Side-chain requirements of a minibinder against an armadillo repeat protein

A binder for this site must cover a helical surface on which aliphatic side chains lie among amides, hydroxyl groups and charges, and which runs out into a loop. The chemical problem is to bury the nonpolar groups without leaving their polar neighbours deprived of both water and a partner. The target is a eumetazoan armadillo repeat-containing domain-containing protein, possibly a single domain of it.

Target sequence: MSMGTDFQRHRIVQEDFSAGRCLVESLRRGPKNLQVLVNGASLIANLAMGEQDQMSLRDCLEAMCQVTSSHSKHKDVQTHVSRALANFAQFHQNSSILIKCLPDIIKVHLMSGNEVIRCHGLRTVIYLLGQQTSQTVDMLSRQGGNDVLTAIGKFPGVTDSVQAALLKIVSPLTPP

Starting minibinder, 64 residues: PLSKKELEEIAGRSPHKERVSLALDLFLNGSPKIKKLALETLEEKAERTGDPAIIELAEELRKQ

Co-folded model of the target and the binder:
Amino acid sequence: MSMGTDFQRHRIVQEDFSAGRCLVESLRRGPKNLQVLVNGASLIANLAMGEQDQMSLRDCLEAMCQVTSSHSKHKDVQTHVSRALANFAQFHQNSSILIKCLPDIIKVHLMSGNEVIRCHGLRTVIYLLGQQTSQTVDMLSRQGGNDVLTAIGKFPGVTDSVQAALLKIVSPLTPP
Amino acid sequence: PLSKKELEEIAGRSPHKERVSLALDLFLNGSPKIKKLALETLEEKAERTGDPAIIELAEELRKQ
Repeated sequence: MSMGTDFQRHRIVQEDFSAGRCLVESLRRGPKNLQVLVNGASLIANLAMGEQDQMSLRDCLEAMCQVTSSHSKHKDVQTHVSRALANFAQFHQNSSILIKCLPDIIKVHLMSGNEVIRCHGLRTVIYLLGQQTSQTVDMLSRQGGNDVLTAIGKFPGVTDSVQAALLKIVSPLTPP
Repeated sequence: PLSKKELEEIAGRSPHKERVSLALDLFLNGSPKIKKLALETLEEKAERTGDPAIIELAEELRKQ
């Protein structure tokens, strides 16, 4: 899809969903303007809050997963990407895509020097601990540093089921 | 019963101190169900490893 007439047609019918698809297409071409990516990630993060269109937002979710690794050093981008992924993680239907992104979420968001990015990364992982418990526990036991695991356990409002999942990480303290 | 700082010192003597300290934090901050599960986890690891720090920690937590 070119940025010319076809993109203007999408803009003429203007919905937040259409703007999200235009961002996904721009990402596939490799955008050179980081402000476009920052603004697009912010829009996608807002769209991800609504339950009604999660299936229609699947391409946006996949794009945010790609941006997590491809723009890992750009804190303004990752602030909105981390918020988008956390908002997507509220909805169980997204968990299979998010679990594939989890290594990047741990590396880029949970280990970020930025407190806001870390907070959103923690939201994502806590949702995944409730949705894909075994896979999330396995990944955290391999890649999670002790600071990350402590932050999960102390996160406000964390449930007993999340805390019990963390104890599964403790169980293999000393393999034979 | 020992203070939080004293319990953390016991946990710090374990060669597995990072994970033992996580279990201790979950015990101290958790609901009654989580406290029970955390203690059971530590007792199981104490039995499997023989780690004196984990054994001592579990004994002290049973007094809580």

Every structure and every effect on binding described here is computed rather than measured.

The starting binder presents its second and third helices to the target. From helix 2, Leu22, Ala23 and Leu26 cover a patch formed by target residues Leu149, Gln163, Leu166, Leu167 and Val170, while Glu18 and Arg19 meet the target's Asn146 and Ile169, respectively. From helix 3, Ile34, Leu37, Ala38 and Thr41 follow the target from Asp160 to Val170. Binder Ser31, in the connecting loop, forms a hydrogen bond with target Asp160. Each mutant is made from, and compared with, the best design so far, called the parent. All replacements are in the binder.

(1) T41L, in helix 3, decreases predicted affinity. Thr41 rests against target Val170, and leucine keeps that contact while extending to Leu167 and Ser171. Meanwhile, binder Ala23 loses its own contact with Val170. The larger side chain may make room for itself at the expense of helix 2, so a wider reach at one position need not improve the whole interface. The starting design remains the parent.

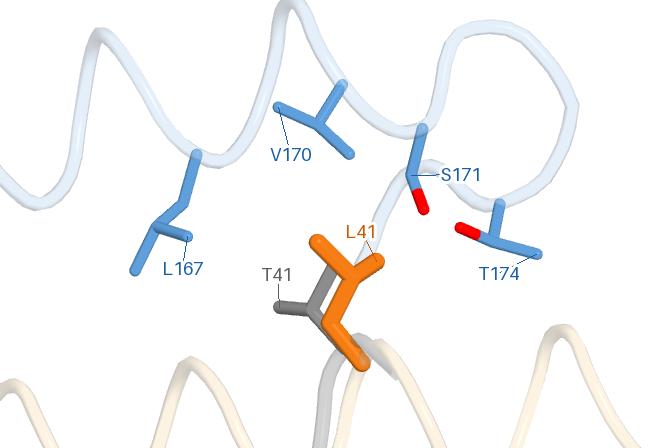
T41L beside target Leu167, Val170, Ser171 and Thr174, with the old side chain in gray, the new one in orange and target residues in blue. Each close-up shows one of several predicted models, with close polar atoms joined by dashes; a bond that most other predictions lack is treated as absent in the text.

(2) With L26Y, in helix 2, predicted affinity decreases. Leu26 lies against target Gln163, Leu166 and Leu167, and tyrosine retains these partners and adds Gly153. Since no partner is lost, the cost plausibly comes from fitting a rigid ring and its hydroxyl group into a space better suited to an aliphatic side chain. The replacement is discarded.

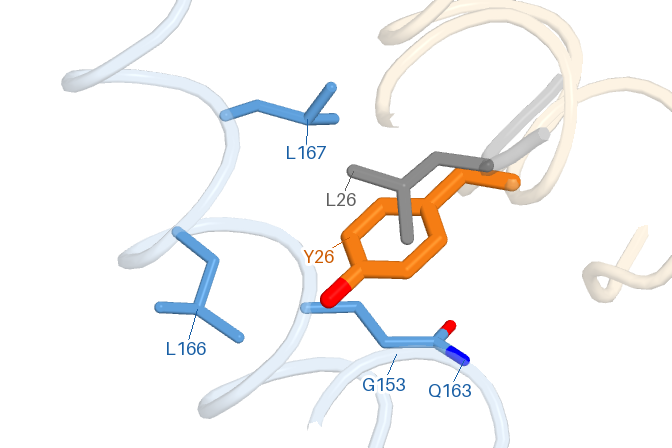
L26Y with target Gly153, Gln163, Leu166 and Leu167.

(3) L26I increases predicted affinity. Isoleucine meets the same target residues as leucine, Gln163, Leu166 and Leu167, so the contacts alone do not explain the gain. The two side chains are isomers, and moving the branch closer to the backbone may improve the fit without adding the bulk of tyrosine. This mutant becomes the parent.

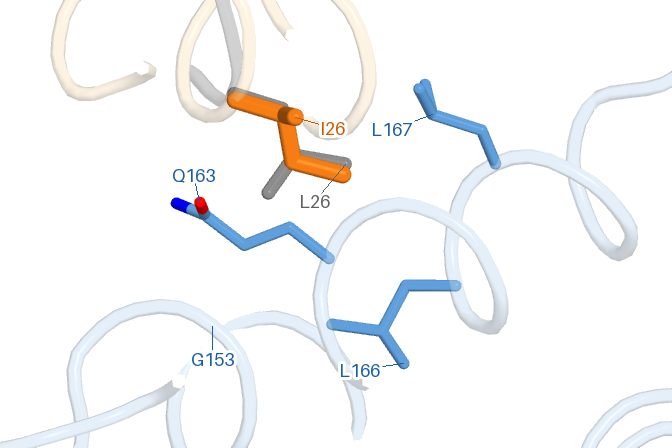
L26I with target Gly153, Gln163, Leu166 and Leu167.

(4) E18I, early in helix 2, leaves predicted affinity essentially unchanged. Either side chain lies against target Asn146, which suggests that this contact does not depend on a carboxylate. Elsewhere, binder Leu22 parts from target Leu149, and binder Glu44 and Arg48 from target Pro172, with no evident net cost. The parent keeps Glu18.

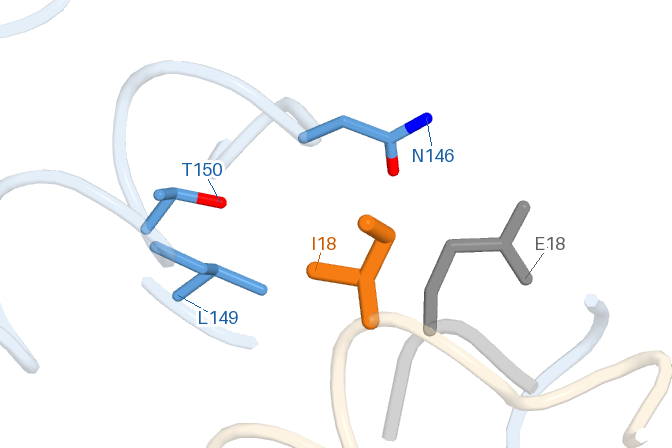
E18I with target Asn146, Leu149 and Thr150.

(5) Predicted affinity increases with A23V, in helix 2. Alanine contacts target Val170, whereas valine settles against Leu167, and the surrounding interface rearranges. Binder Arg19 gains a hydrogen bond to target Asn146, and both it and binder His16 now reach target Leu173. In exchange, binder Arg19, Thr41 and Glu44 give up their packing against target Ile169, Val170 and Pro172, respectively. The benefit may come as much from this reseating as from the added nonpolar surface. A23V joins L26I in the parent.

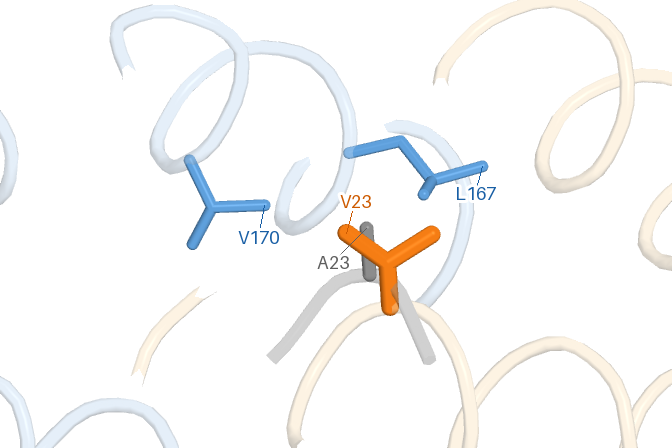
A23V with target Leu167 and Val170.

(6) V23L makes no appreciable difference to predicted affinity. The longer side chain contacts target Val170 instead of Leu167. Binder Thr41 picks up target Ser171, while binder Glu18 and Ala38 separate from target Asn146 and Leu167. These shifts appear to cancel, so that growth beyond valine brings no further return. Val23 is retained.

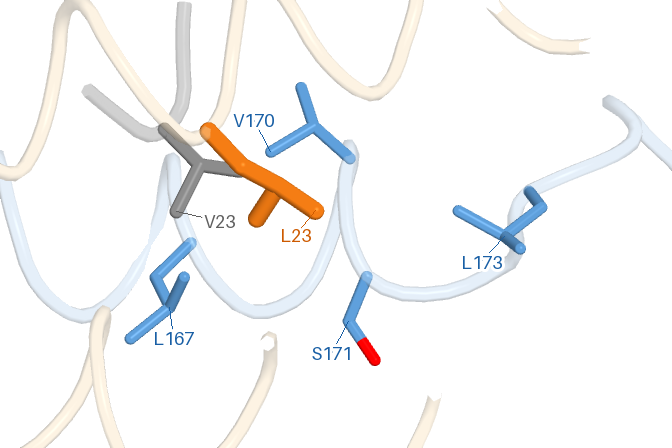
V23L with target Leu167, Val170, Ser171 and Leu173.

(7) R19A, in helix 2, sharply decreases predicted affinity. In the parent, Arg19 forms hydrogen bonds with target Asn146 and the backbone of Ile169 and Pro172, and lies along Val170, Leu173 and Pro175. Alanine only grazes Val170 and Leu173. Binder His16 and Leu22 also lose target Leu173 and Thr150, although binder Val23 gains Val170. Arginine probably suits this spot because its aliphatic stem covers nonpolar surface while its guanidinium group donates hydrogen bonds to nearby oxygens. The parent is unchanged.

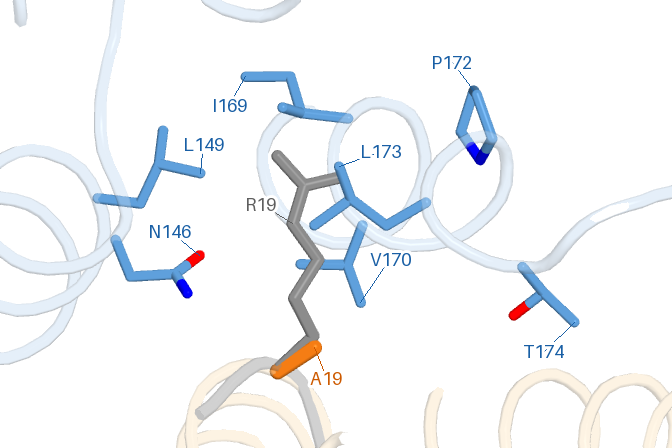
R19A with target Asn146, Leu149, Ile169, Val170, Pro172, Leu173 and Thr174.

(8) A38P, in helix 3, causes a large decrease in predicted affinity. Ala38 sits against target Leu167, but the mutant cannot be placed reliably on the target, so its contacts are unknown. Proline lacks the amide hydrogen needed within a helix and may distort helix 3, and its ring may also crowd a space that fits a methyl group. Alanine stays.

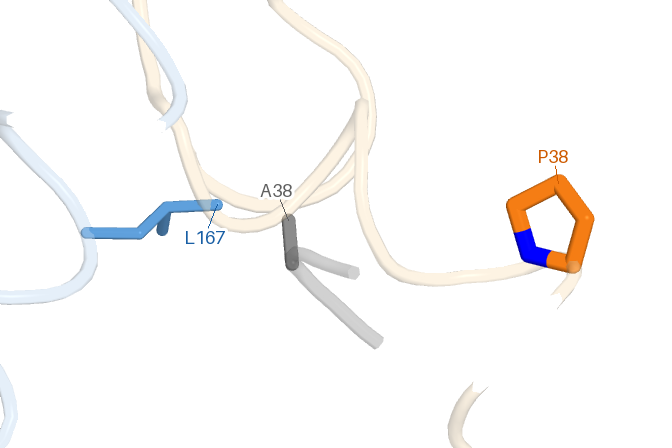
A38P near target Leu167, with the mutant superimposed on the parent's pose.

(9) With R19D, predicted affinity decreases steeply. Aspartate makes only marginal contact with target Asn146, Val170 and Leu173, and the hydrogen bonds of arginine disappear. A short, negatively charged side chain cannot donate to backbone carbonyls, which probably accounts for much of the loss. A new hydrogen bond from binder Arg48 to the backbone of target Ser171 does not make up for it, and the mutant is set aside.

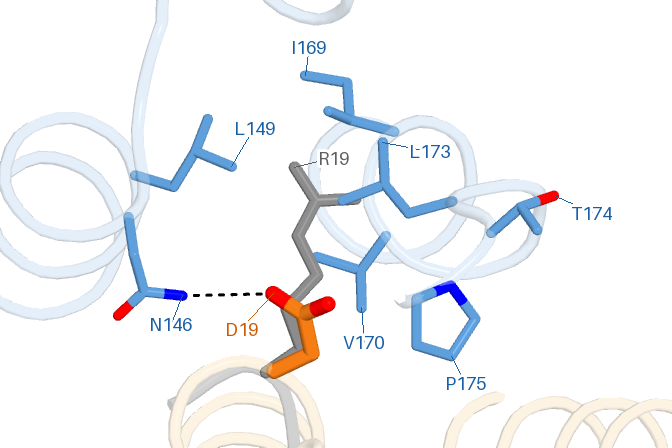
R19D with target Asn146, Leu149, Ile169, Val170, Leu173, Thr174 and Pro175.

(10) A38R greatly decreases predicted affinity. Where alanine has a defined contact with target Leu167, the arginine mutant yields no dependable bound arrangement. Arginine is comfortable in helices, so backbone disruption is an unlikely common explanation for this result and that of proline. Lack of room is a more economical inference, perhaps compounded here by a charge beside a nonpolar residue. The parent keeps Ala38.

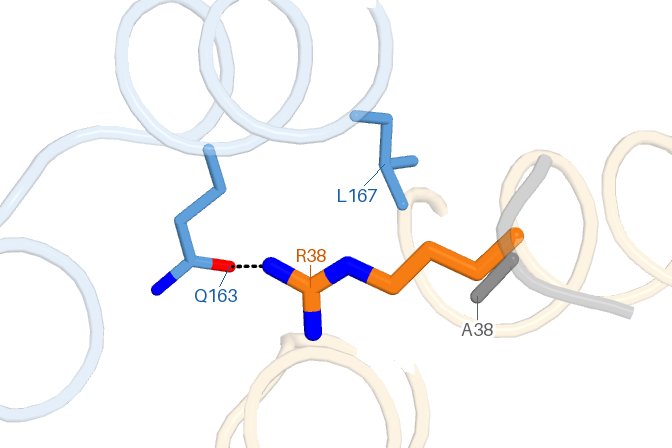
A38R with target Gln163 and Leu167.

(11) Predicted affinity decreases with K45V, in helix 3. Lys45 forms a hydrogen bond with the backbone of target Ser171 and lies against Ser171 and Leu173. Valine leaves Ser171 altogether and contacts Val170 and Leu173. Binder Arg19 also loses its hydrogen bond to target Asn146 and its packing against Val170 and Leu173. New contacts form, from binder Arg19 and Leu22 to target Ile169 and from binder Val23 to Val170, but the short, branched side chain seems to seat the binder less favourably. The replacement is not kept.

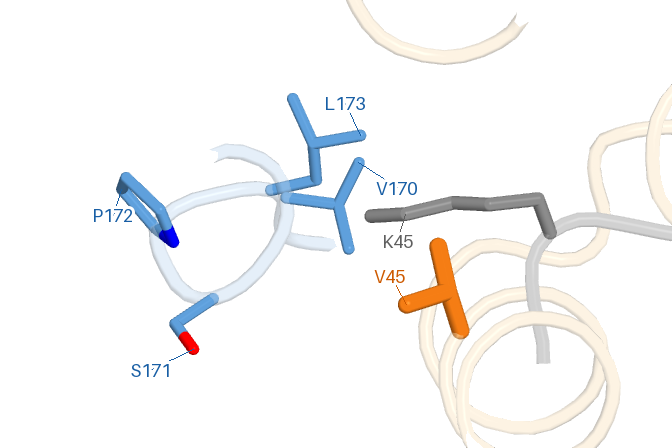
K45V with target Val170, Ser171, Pro172 and Leu173.

(12) R19L brings a large decrease in predicted affinity. Leucine does rest against target Asn146 and Val170, but it makes none of the hydrogen bonds of arginine. Binder His16 and Lys45 both lose target Leu173, while binder Val23 gains Val170. Taken with alanine and aspartate, this suggests that the position needs reach and hydrogen-bond donors, for which nonpolar bulk is no substitute. Arg19 remains.

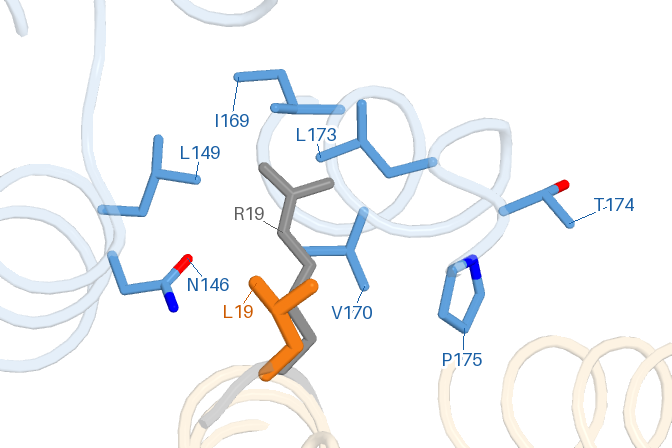
R19L with target Asn146, Leu149, Ile169, Val170, Leu173, Thr174 and Pro175.

(13) After L37M, in helix 3, predicted affinity is about the same. Leu37 only brushes target Ala164 and Leu167 in this parent, and the more flexible methionine engages both more fully. That closer contact brings no clear benefit suggests that the position contributes little. Leucine is retained.

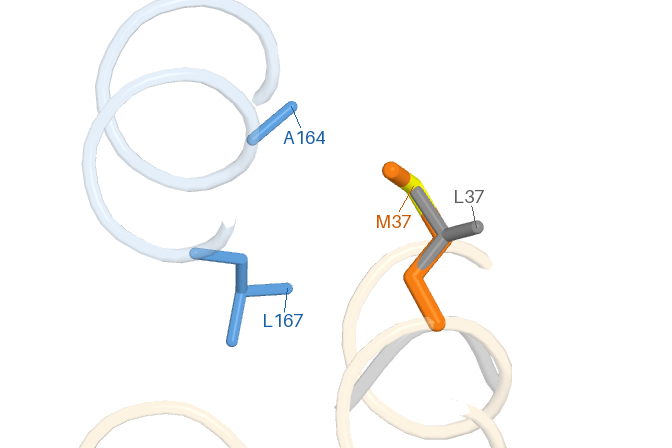
L37M with target Ala164 and Leu167.

(14) K45M increases predicted affinity. Methionine gives up the hydrogen bond of lysine but, unlike valine, stays against both target Ser171 and Leu173. Binder Arg48 now bonds to the Ser171 backbone, and binder Thr41 also gains contact with that serine. A long, unbranched, neutral side chain plausibly preserves the reach of lysine without holding a charge near Leu173, while a neighbour takes over the polar role. The parent now carries A23V/L26I/K45M.

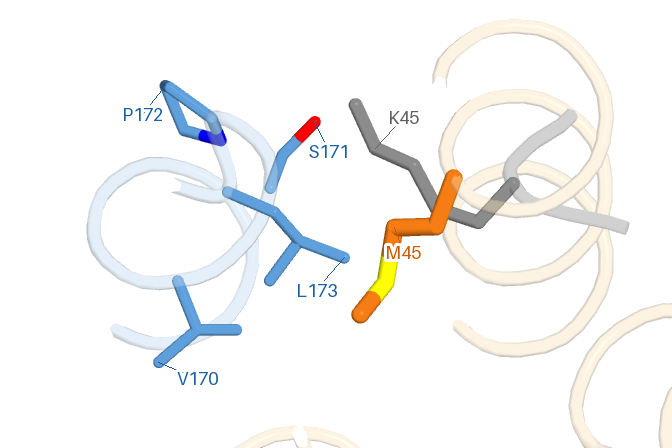
K45M with target Val170, Ser171, Pro172 and Leu173.

(15) L37K has little effect on predicted affinity. In the new parent, Leu37 lies against target Ala164 and Leu167, which lysine scarcely reaches. Tolerance of both looser packing and a charge is consistent with a position at the rim, where an amino group can remain in water. The replacement is not carried forward.

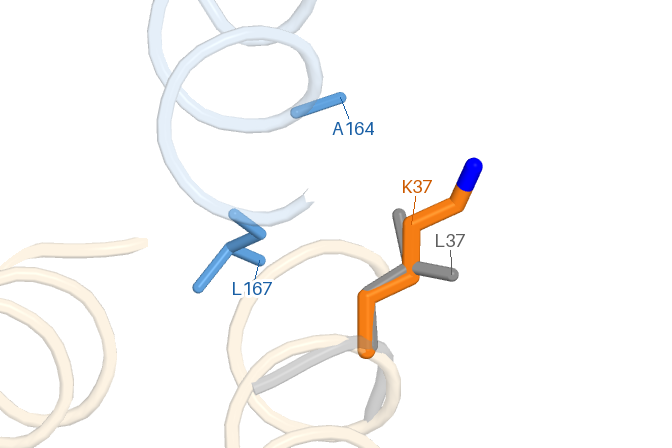
L37K with target Ala164 and Leu167.

(16) With A38L, predicted affinity decreases sharply. No trustworthy model of the complex emerges to compare with alanine's contact on target Leu167. Leucine is nonpolar and favours helices, so neither charge nor backbone preference readily explains the loss. Size is what it shares with proline and arginine, implying that there is little room here for more than a methyl group. Ala38 is kept.

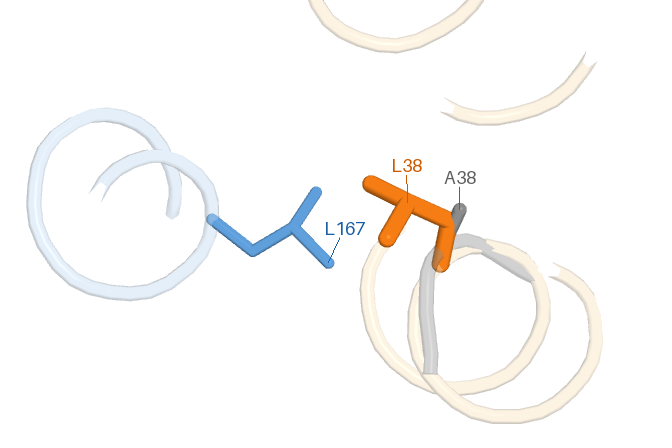
A38L near target Leu167, with the mutant superimposed on the parent's pose.

(17) Predicted affinity holds roughly steady with L37I. Isoleucine keeps leucine's contact with target Leu167 and drops the one with Ala164. The exchange of isomers that helps at position 26 is thus neutral here, probably because this position is less tightly constrained. The parent stands.

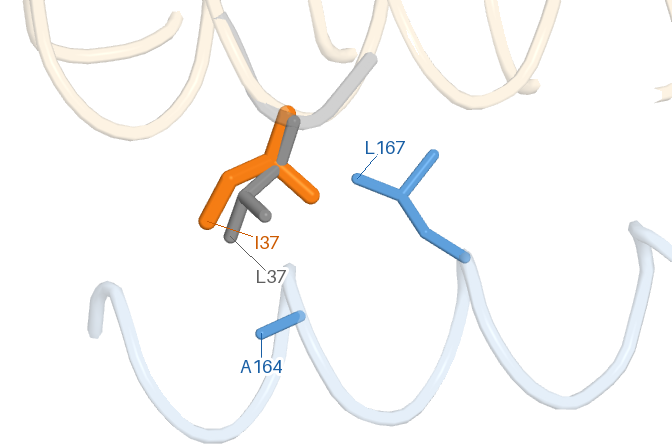
L37I with target Ala164 and Leu167.

The best design overall is A23V/L26I/K45M. Its predicted affinity is far higher than that of the starting design, and its interface is modelled with confidence.

Final sequence: PLSKKELEEIAGRSPHKERVSLVLDIFLNGSPKIKKLALETLEEMAERTGDPAIIELAEELRKQ

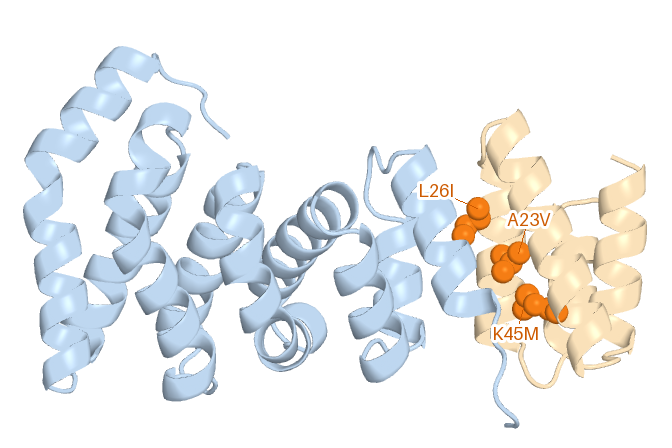
The final complex, with the target in pale blue, the binder in pale orange and the side chains introduced by A23V/L26I/K45M as orange spheres.

The predictions favour a binder that surrounds target Leu167 with aliphatic side chains of closely matched size: valine at 23, where leucine does about as well, isoleucine at 26 and alanine at 38. Toward the target's loop, they favour arginine at 19, which bridges target Asn146 and the Ile169 backbone while covering Val170 and Leu173. Position 45 is best served by the long, neutral methionine against target Ser171 and Leu173, with binder Arg48 supplying the backbone hydrogen bond. Binder His16, Leu22, Ser31 and Ile34 also line the modelled interface, although their preferences are untested, and positions 18 and 37 accept the replacements tried without clear gain or loss.

The changes most strongly disfavoured are removal of Arg19 and enlargement of Ala38, followed by tyrosine at 26, leucine in place of threonine at 41 and valine at 45. On this surface, added nonpolar bulk is predicted to help only where its shape fits and the target's nearby polar groups keep their partners.